The target was the bacteriocin immunity protein from Listeria weihenstephanensis.

Target sequence: MEQGSKQLVHELYNSLEQPDMKEVKDALLKVYAKLKDEDSKDNIALIGPLVKFIYFTAFAQKLHFNEEQNKLIGKLSDIGKTAHPEGLLRPSIRPF

Starting antibody Fv, numbered sequentially along each chain: VH: EVQLVESGGGLIQPGGSLRLSCAASGLTSSNDFMSWVRQAPGKGLEWVSVILGGDLTLYADSVKGRFTISRDNSKNTLYLQMNSLRAEDTAVYYCARDGNRSESWGQGTLVTVSS VL: DIQMTQSPSSLSASVGDRVTITCQASQDVGKFLNWYQQKPGKAPKLLIYDASKLDTGVPSRFSGSGSGTDFTFTISSLQPEDIATYYCQQGYFGSLTFGQGTRLEIK

Co-folded model of the target and the binder:
């Protein structure tokens, strides 16, 4: 079964059990509240900036994701690229 | 442990182009974050660029539009394409790799931009 | 862009001294601040991340504190091998900046 973005965000959020993940978890929750059940242009437009935020925050805070977490983030990254392939090449700002 | 070796530095005239390479060996991941940091002779560190997951790239304002960071995961190599070089780009260029709770740096390659 | 200002620009101290270096950000960077050590002729080395967390293998005489705009790096008892230039680096989302550096010498 292919997972939609809302389900992926939910699973990623629940997988982040480490105490240092608060900023990533807060962003996931904020985006989750805005996602519709079925993926749409609106959903995909939120996912691109979310992925940029996650990767940049991990770089800035020296966070390390386990293999499951990296797989989930990668799936979200692929979804975000389908709407705006060039969007992931631009510098990211706080998307929320 | 990851070892990084930069290459491609040299003497170039203003307006010229160079491509720097950073070859990695050891235990690496395609999820590692990689960056370029430069240091003008006798000066401090200056961040240049970073490539993150999903090939997300960020650049310092001083190099936007002139420099391009990229990587080839099959060759375990990071690149910096530098165009429209200026005298103020003269520096030792370091590559850095952030992965698996460790941060590795190369020893640097010197780029001199002078008439 | 966020500007990072370190103080002092240089200092000399004796072995055993307590050394303090400060870093001020031009705007709130939360706890997204790292400290790097660069020994002469060598690449930089990460010492402290997230304002106060020691990187693996870093001796406990090194410490960091602060949040927001004001950060402090401390060496509790200076050792001869601590001769280096020290840099703060902010990592606030969308922007990365090093301070100008603090050169530390032994008297």
């Amino acid at each position: 079964m292919e997972q939609g973005s809302k389900q992926l965000v939910h699973e990623l959020y629940n997988s982040l059990e480490q105490p240092d993940m608060k900023e990533v978890k807060d962003a996931l929750l904020k985006v989750y509240a805005k996602l519709k059940d079925e993926d749409s242009k609106d959903n995909i437009a939120l996912i691109g900036p979310l992925v940029k935020f996650i990767y940049f925050t991990a770089f800035a805070q020296k966070l390390h994701f386990n293999e499951e977490q990296n797989k989930l983030i990668g799936k979200l990254s692929d979804i975000g690229k389908t709407a705006h392939p060039e969007g992931l090449l631009r510098p990211s700002i706080r998307p929320f | 442990e990851v070892q990084l070796v930069e290459s491609g530095g040299g003497l170039i005239q203003p307006g010229g182009s160079l491509r720097l390479s950073c070859a990695a060996s050891g235990l690496t991941s395609s999820n590692d974050f990689m960056s370029w940091v430069r240091q003008a002779p006798g000066k401090g560190l200056e961040w240049v660029s970073v490539i993150l997951g999903g090939d997300l790239t960020l650049y310092a304002d001083s190099v936007k539009g002139r420099f391009t960071i990229s990587r080839d995961n099959s060759k375990n190599t990071l690149y910096l394409q530098m165009n429209s070089l200026r005298a103020e780009d003269t520096a030792v260029y370091y590559c850095a790799r952030d992965g698996n709770r460790s941060e590795s740096w190369g020893q640097g390659t010197l780029v001199t931009v002078s008439s | 862009d966020i500007q990072m200002t370190q103080s002092p620009s240089s200092l000399s101290a004796s072995v055993g001294d307590r050394v303090t270096i400060t870093c001020q950000a031009s705007q709130d960077v939360g706890k997204f601040l790292n400290w790097y050590q660069q020994k002469p002729g060598k690449a930089p080395k990460l010492l402290i991340y997230d304002a106060s967390k020691l990187d693996t293998g870093v001796p406990s005489r090194f410490s960091g504190s602060g949040s927001g705009t004001d950060f402090t790096f401390t060496i509790s008892s200076l050792q001869p091998e601590d001769i280096a230039t020290y840099y703060c680096q902010q990592g606030y989302f969308g922007s990365l900046t090093f301070g100008q550096g603090t050169r530390l010498e032994i008297k």

All structures and binding effects described here were predicted by computation, not measured.

## Candidate 1

VH N31G changed a CDR-H1 residue touching target N70, and VH L56F a CDR-H2 residue touching target K52. Predicted affinity seemed about the same as for the reference, the best design so far and here the starting Fv. VH G31 kept no stable contact, while VH F56 reached target V51, Y55, K81 and L88. A loss and a gain may have cancelled, and neither mutation was kept.

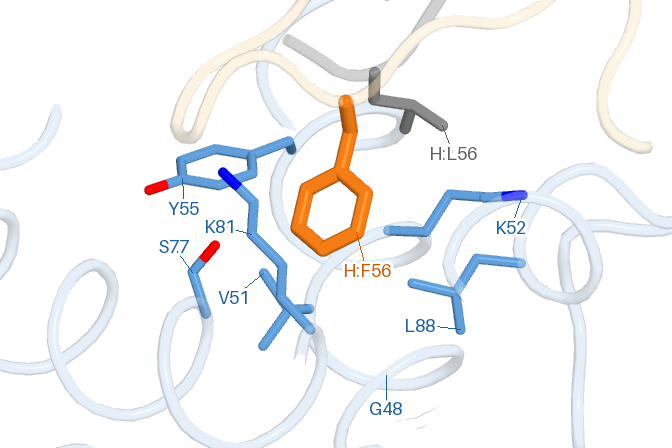
VH L56F with target V51, K52, Y55, K81 and L88, showing the old side chain in gray, the new in orange and the target in blue. Dashes in these pictures mark polar contacts in a single prediction; the text follows the consensus of the predictions, so the two can differ.

## Candidate 2

VH L52Q replaced a leucine lying against target Y55, F56 and F59, while VL N34P changed a residue grazing target K62. The computed verdict was a loss. The complex could not be modelled reliably. A polar amide may have suited the aromatic patch poorly, or proline may have distorted CDR-L1.

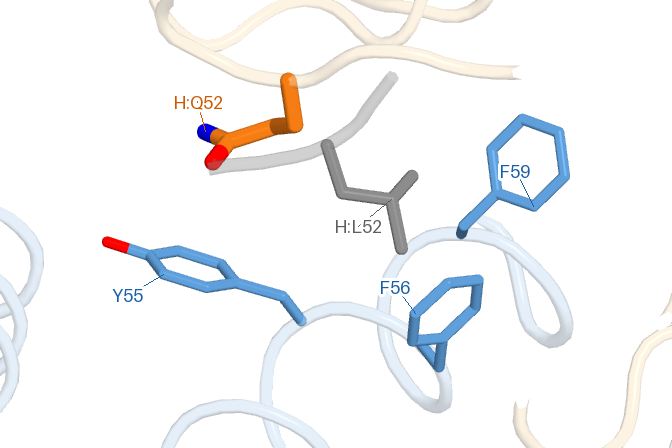
VH L52Q with target Y55, F56 and F59.

## Candidate 3

VH N31R lengthened the side chain beside target N70 and added positive charge. Relative to the reference, it seemed to leave predicted complex formation unaffected. Arginine retained that contact and formed a salt bridge with target E67, perhaps too exposed to water to add much.

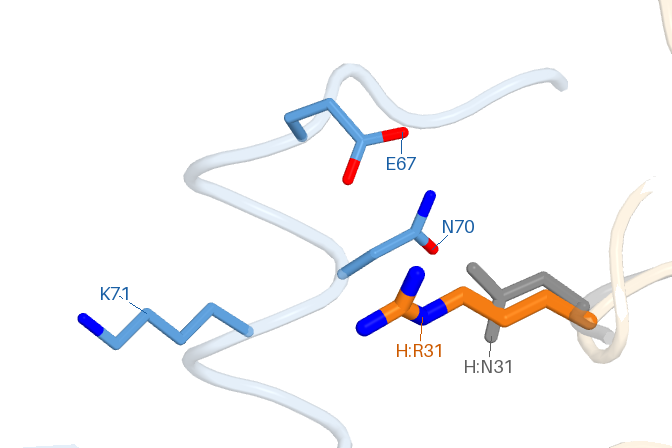
VH N31R with target E67, N70 and K71.

## Candidate 4

VL Y49S removed a framework ring resting on target K62, and VL S95T changed a CDR-L3 residue brushing target F56. Introducing them raised predicted affinity, and both entered the reference.

Each new residue kept its predecessor's contact. VL L46 now met target K62 and VL D50 hydrogen-bonded to target Q61, although VH D98 lost its salt bridge to target K62. Serine may have let the light chain settle closer, but neither mutation was tested alone.

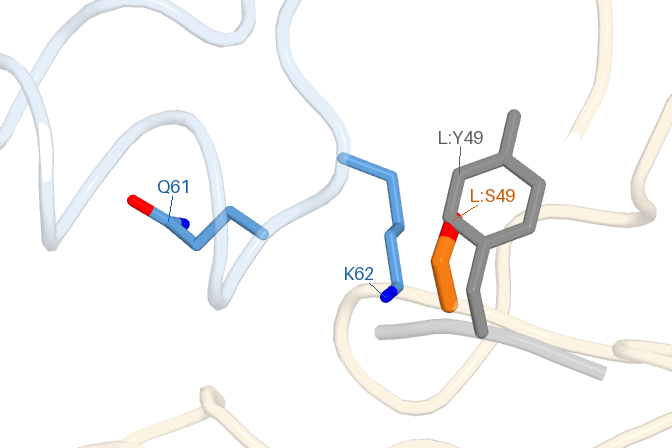
VL Y49S with target Q61 and K62.

## Candidate 5

VH D98G removed a CDR-H3 side chain lightly touching target F59, K62 and H64, and VL D50S changed the hydrogen-bond partner of target Q61. The variant's predicted affinity fell far below the reference's. No dependable binding geometry emerged. Removing both carboxylates near target K62 may have cost electrostatic attraction, or glycine may have loosened the loop.

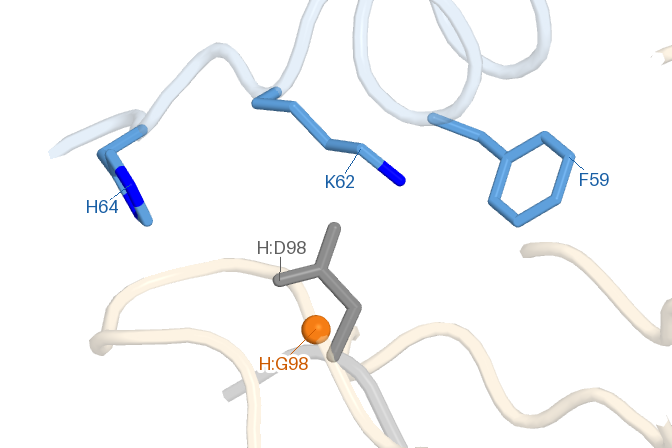
VH D98G with target F59, K62 and H64.

## Candidate 6

VH F33W enlarged the CDR-H1 ring lying against target Y55, A58 and F59. It was judged a predicted loss. Tryptophan retained only target F59, and the bond from VL D50 to target Q61 disappeared. The larger ring probably could not sit as phenylalanine had.

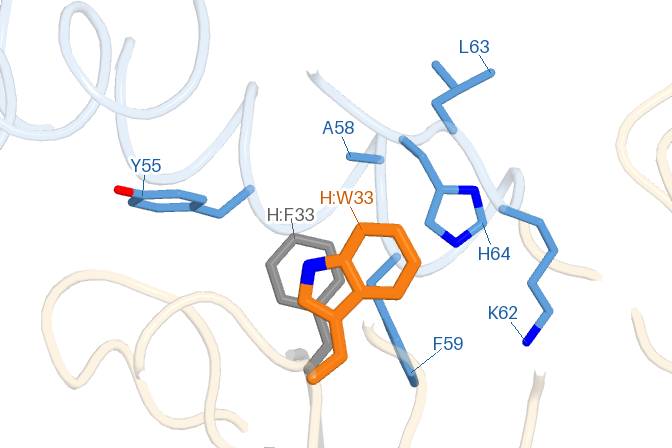
VH F33W with target Y55, A58 and F59.

## Candidate 7

VH G54L added a side chain where the CDR-H2 backbone hydrogen-bonded to target K81. Compared with the reference, it appeared to disfavor the modelled complex. Leucine reached target Y55 and G74, but the hydrogen bond was gone, suggesting that the turn relied on glycine's backbone freedom.

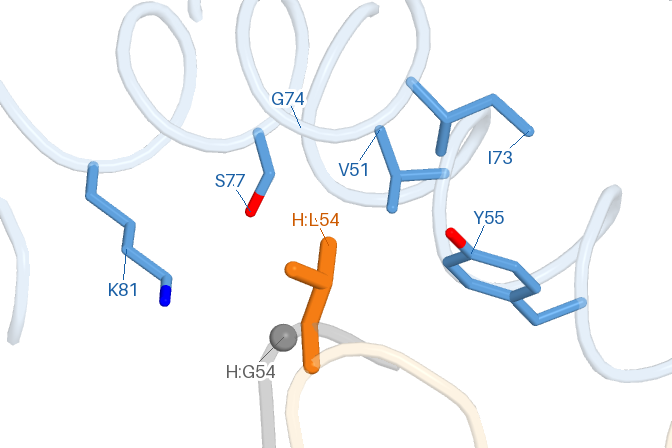
VH G54L with target Y55, G74 and K81.

## Candidate 8

VH N31L altered the contact with target N70, and VH V50F enlarged a residue touching target F59. Together they sharply lowered predicted affinity, and the Fv could not be placed with confidence. Crowding at target F59 was a plausible cause, since VH position 31 had tolerated other changes, but this was not isolated.

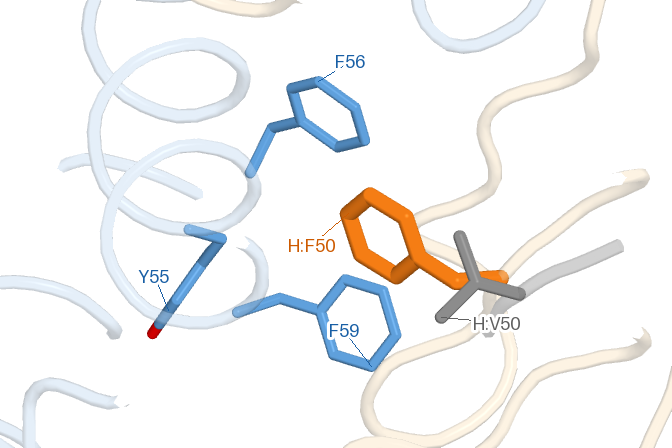
VH V50F with target Y55, F56 and F59.

## Candidate 9

VH N31Y put an aromatic ring in place of the amide touching target N70. Predicted affinity was higher than the reference's, and the mutation was carried forward. Tyrosine met the same residue, while VL L96 lost contact with target F56. A broad, rigid ring may have covered the helix better than asparagine or arginine, though the contacts did not explain the gain.

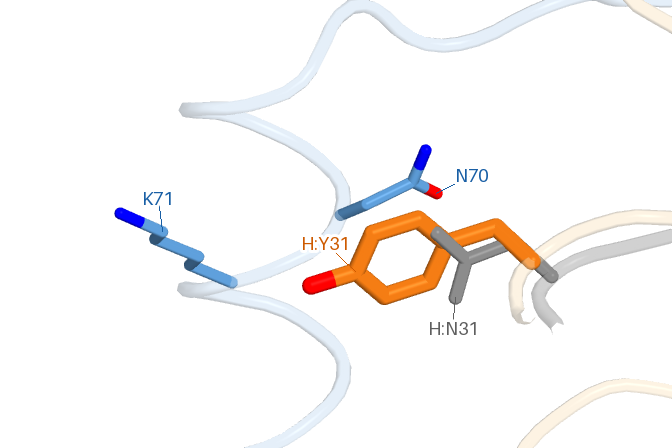
VH N31Y with target N70 and K71.

## Candidate 10

VL F32Y added a hydroxyl to a CDR-L1 ring touching target E23 and Q61, and VL G94D replaced a CDR-L3 glycine skimming target F56. The computed verdict was a gain, and both joined the reference.

VL Y32 left target E23, stayed against Q61, and both contacted and hydrogen-bonded to R94. VL D94 lay against target F56 and I93. The backbones of VL G91 and Y92 also gained bonds to target R94, and VL L96 regained target F56. Better anchoring of the arginine probably helped, although the credit could not be divided between the mutations.

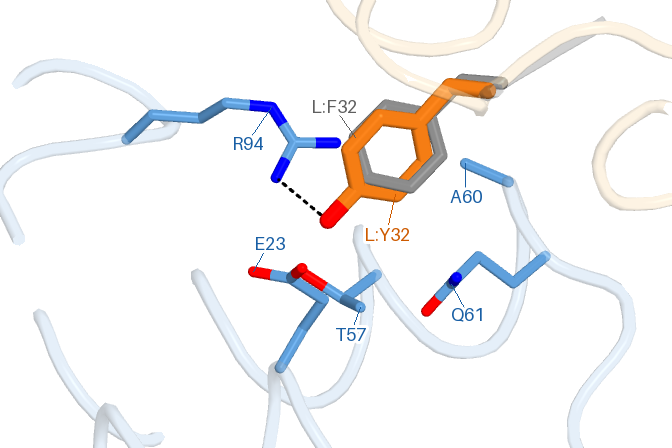
VL F32Y with target E23, Q61 and R94.

## Candidate 11

VH F33Y added a hydroxyl to the ring contacting target Y55, A58 and F59. Against the reference, it seemed to disfavor predicted complex formation. Tyrosine kept target A58 and F59 but lost Y55, suggesting that this largely nonpolar site had little room for the hydroxyl.

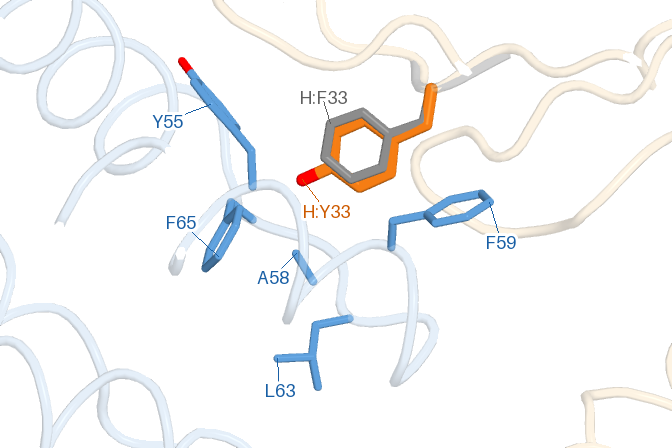
VH F33Y with target Y55, A58 and F59.

## Candidate 12

VH G99T and N100P changed neighboring CDR-H3 residues whose backbones hydrogen-bonded to target H64. Introducing them left predicted affinity about the same, so the reference stood. Threonine preserved its bond, while proline, which has no backbone NH, rested against the histidine instead. That contact may have offset the missing bond.

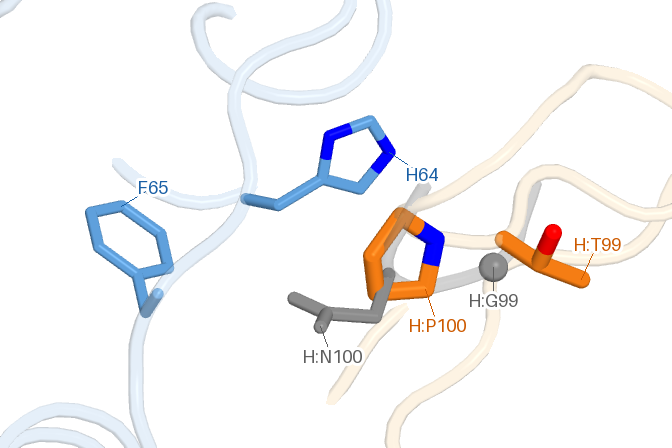
VH G99T and N100P with target H64 and F65.

## Candidate 13

VH G53P constrained a CDR-H2 position that only grazed target Y55. The variant's predicted affinity was far lower than the reference's. Proline made fuller contact with that tyrosine, but hydrogen bonds vanished from VL Y32 and G91 to target R94, and from VL D50 to target Q61. A reshaped loop may have shifted the whole Fv.

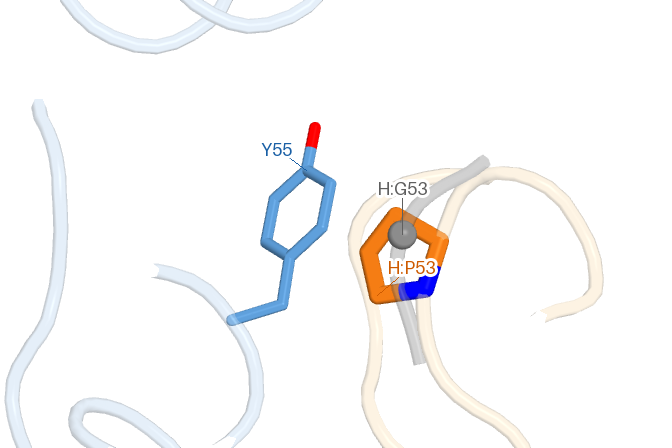
VH G53P with target Y55.

## Candidate 14

VH G54V and VL G91L replaced glycines whose backbones bonded to target K81 and R94, respectively. The pair registered as a predicted loss.

Valine held no lasting contact, while leucine met target F56, F59 and A60. Salt bridges formed from VH D55 to target K81 and from VH D98 to target K62. However, both glycines' bonds were lost, VL Y32 left target R94, and VH G99 lost its bond to target H64. The new contacts apparently could not compensate.

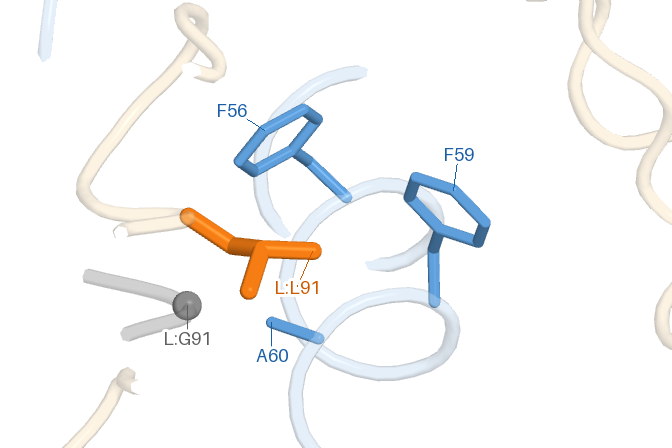
VL G91L with target F56, F59 and A60.

## Candidate 15

VH F33Y, at the ring touching target Y55, A58 and F59, was combined with VH G99T, at a backbone bond to target H64. Relative to the reference, the pair seemed to disfavor the modelled complex. Tyrosine retained only target F59, and threonine had no persistent contact. VH F33Y was the likelier cause, having been unfavorable alone.

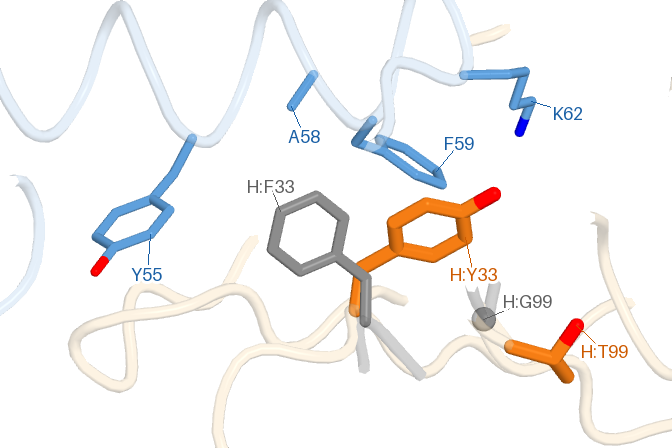
VH F33Y and G99T with target Y55, A58, F59 and K62.

## Candidate 16

VH F33H changed the ring against target Y55, A58 and F59, and VL D94M replaced the aspartate beside target F56 and I93. Introducing them greatly reduced predicted affinity and left the binding arrangement uncertain. Polar histidine plausibly matched the aromatic patch poorly, though methionine could also have contributed.

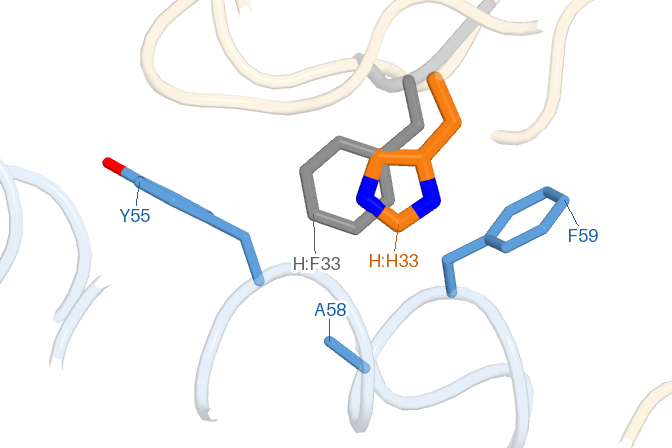
VH F33H with target Y55, A58 and F59.

## Candidate 17

VH G99T alone changed a glycine bonded through its backbone to target H64. Predicted affinity seemed to match the reference's, and the mutation was not kept. The bond survived, presumably because it needed no particular side chain. VH D98 gained contact with target F59 and a salt bridge to target K62, while VL D94 lost target I93.

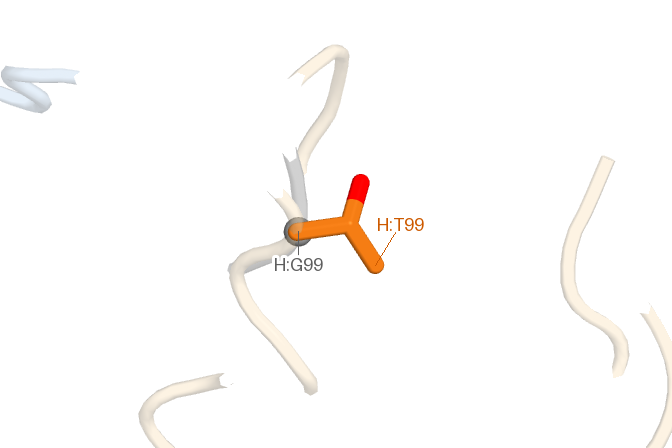
VH G99T, with no target residue close enough to be drawn.

## Candidate 18

VL D94F replaced the aspartate touching target F56 and I93 with a large hydrophobic ring. The computed verdict was a loss. Phenylalanine reached target K52, F53, F56, P91 and P95, but VL Y32 lost its hold on target R94 and VL D50 no longer lay against target Q61. Accommodating the ring probably displaced the light chain.

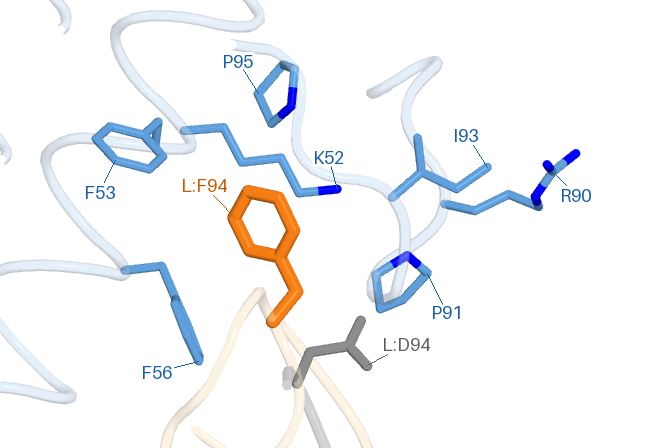
VL D94F with target K52, F53, F56, P91 and P95.

## The resulting design

Candidate 10 was the best overall, carrying VH N31Y and VL F32Y, Y49S, G94D and S95T. It was predicted to bind far better than the starting Fv, with a confidently modelled interface.

Final sequence: VH: EVQLVESGGGLIQPGGSLRLSCAASGLTSSYDFMSWVRQAPGKGLEWVSVILGGDLTLYADSVKGRFTISRDNSKNTLYLQMNSLRAEDTAVYYCARDGNRSESWGQGTLVTVSS VL: DIQMTQSPSSLSASVGDRVTITCQASQDVGKYLNWYQQKPGKAPKLLISDASKLDTGVPSRFSGSGSGTDFTFTISSLQPEDIATYYCQQGYFDTLTFGQGTRLEIK

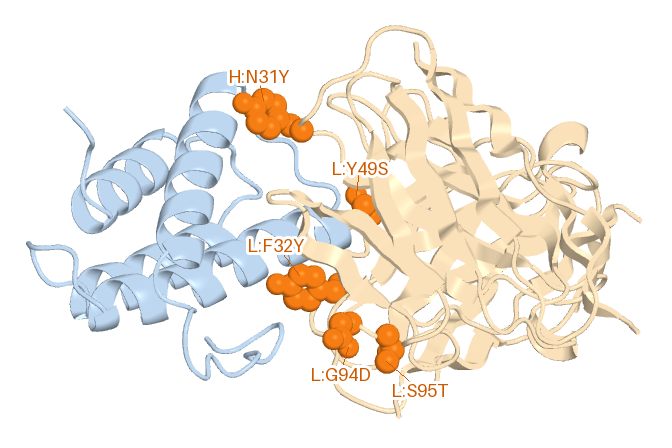
The final complex, with the target in pale blue, the binder in pale orange and the side chains differing from the start as orange spheres.

The predictions favored closely fitted nonpolar side chains over the target's helical patch of Y55, F56, A58 and F59, supplied by VH F33, V50, L52 and L58 and VL L96. Phenylalanine was preferred to every alternative tried at VH 33, and tyrosine did best at VH 31, beside target N70.

Around that patch, they favored polar partners: VL Y32 and the CDR-L3 backbone for target R94, VL D50 for target Q61, VH E103 for target K62, VL K53 for target D20, and the CDR-H3 backbone for target H64. Serine at VL 49, threonine at VL 95 and aspartate at VL 94 were also favored, each gained as part of a pair.

The changes to avoid, on these predictions, were added bulk or polarity against the aromatic patch, a large ring at VL 94, and replacement of VH G53, VH G54 or possibly VL G91. Extra hydrophobic contact did not pay when it cost the hydrogen bonds to target K81 or R94.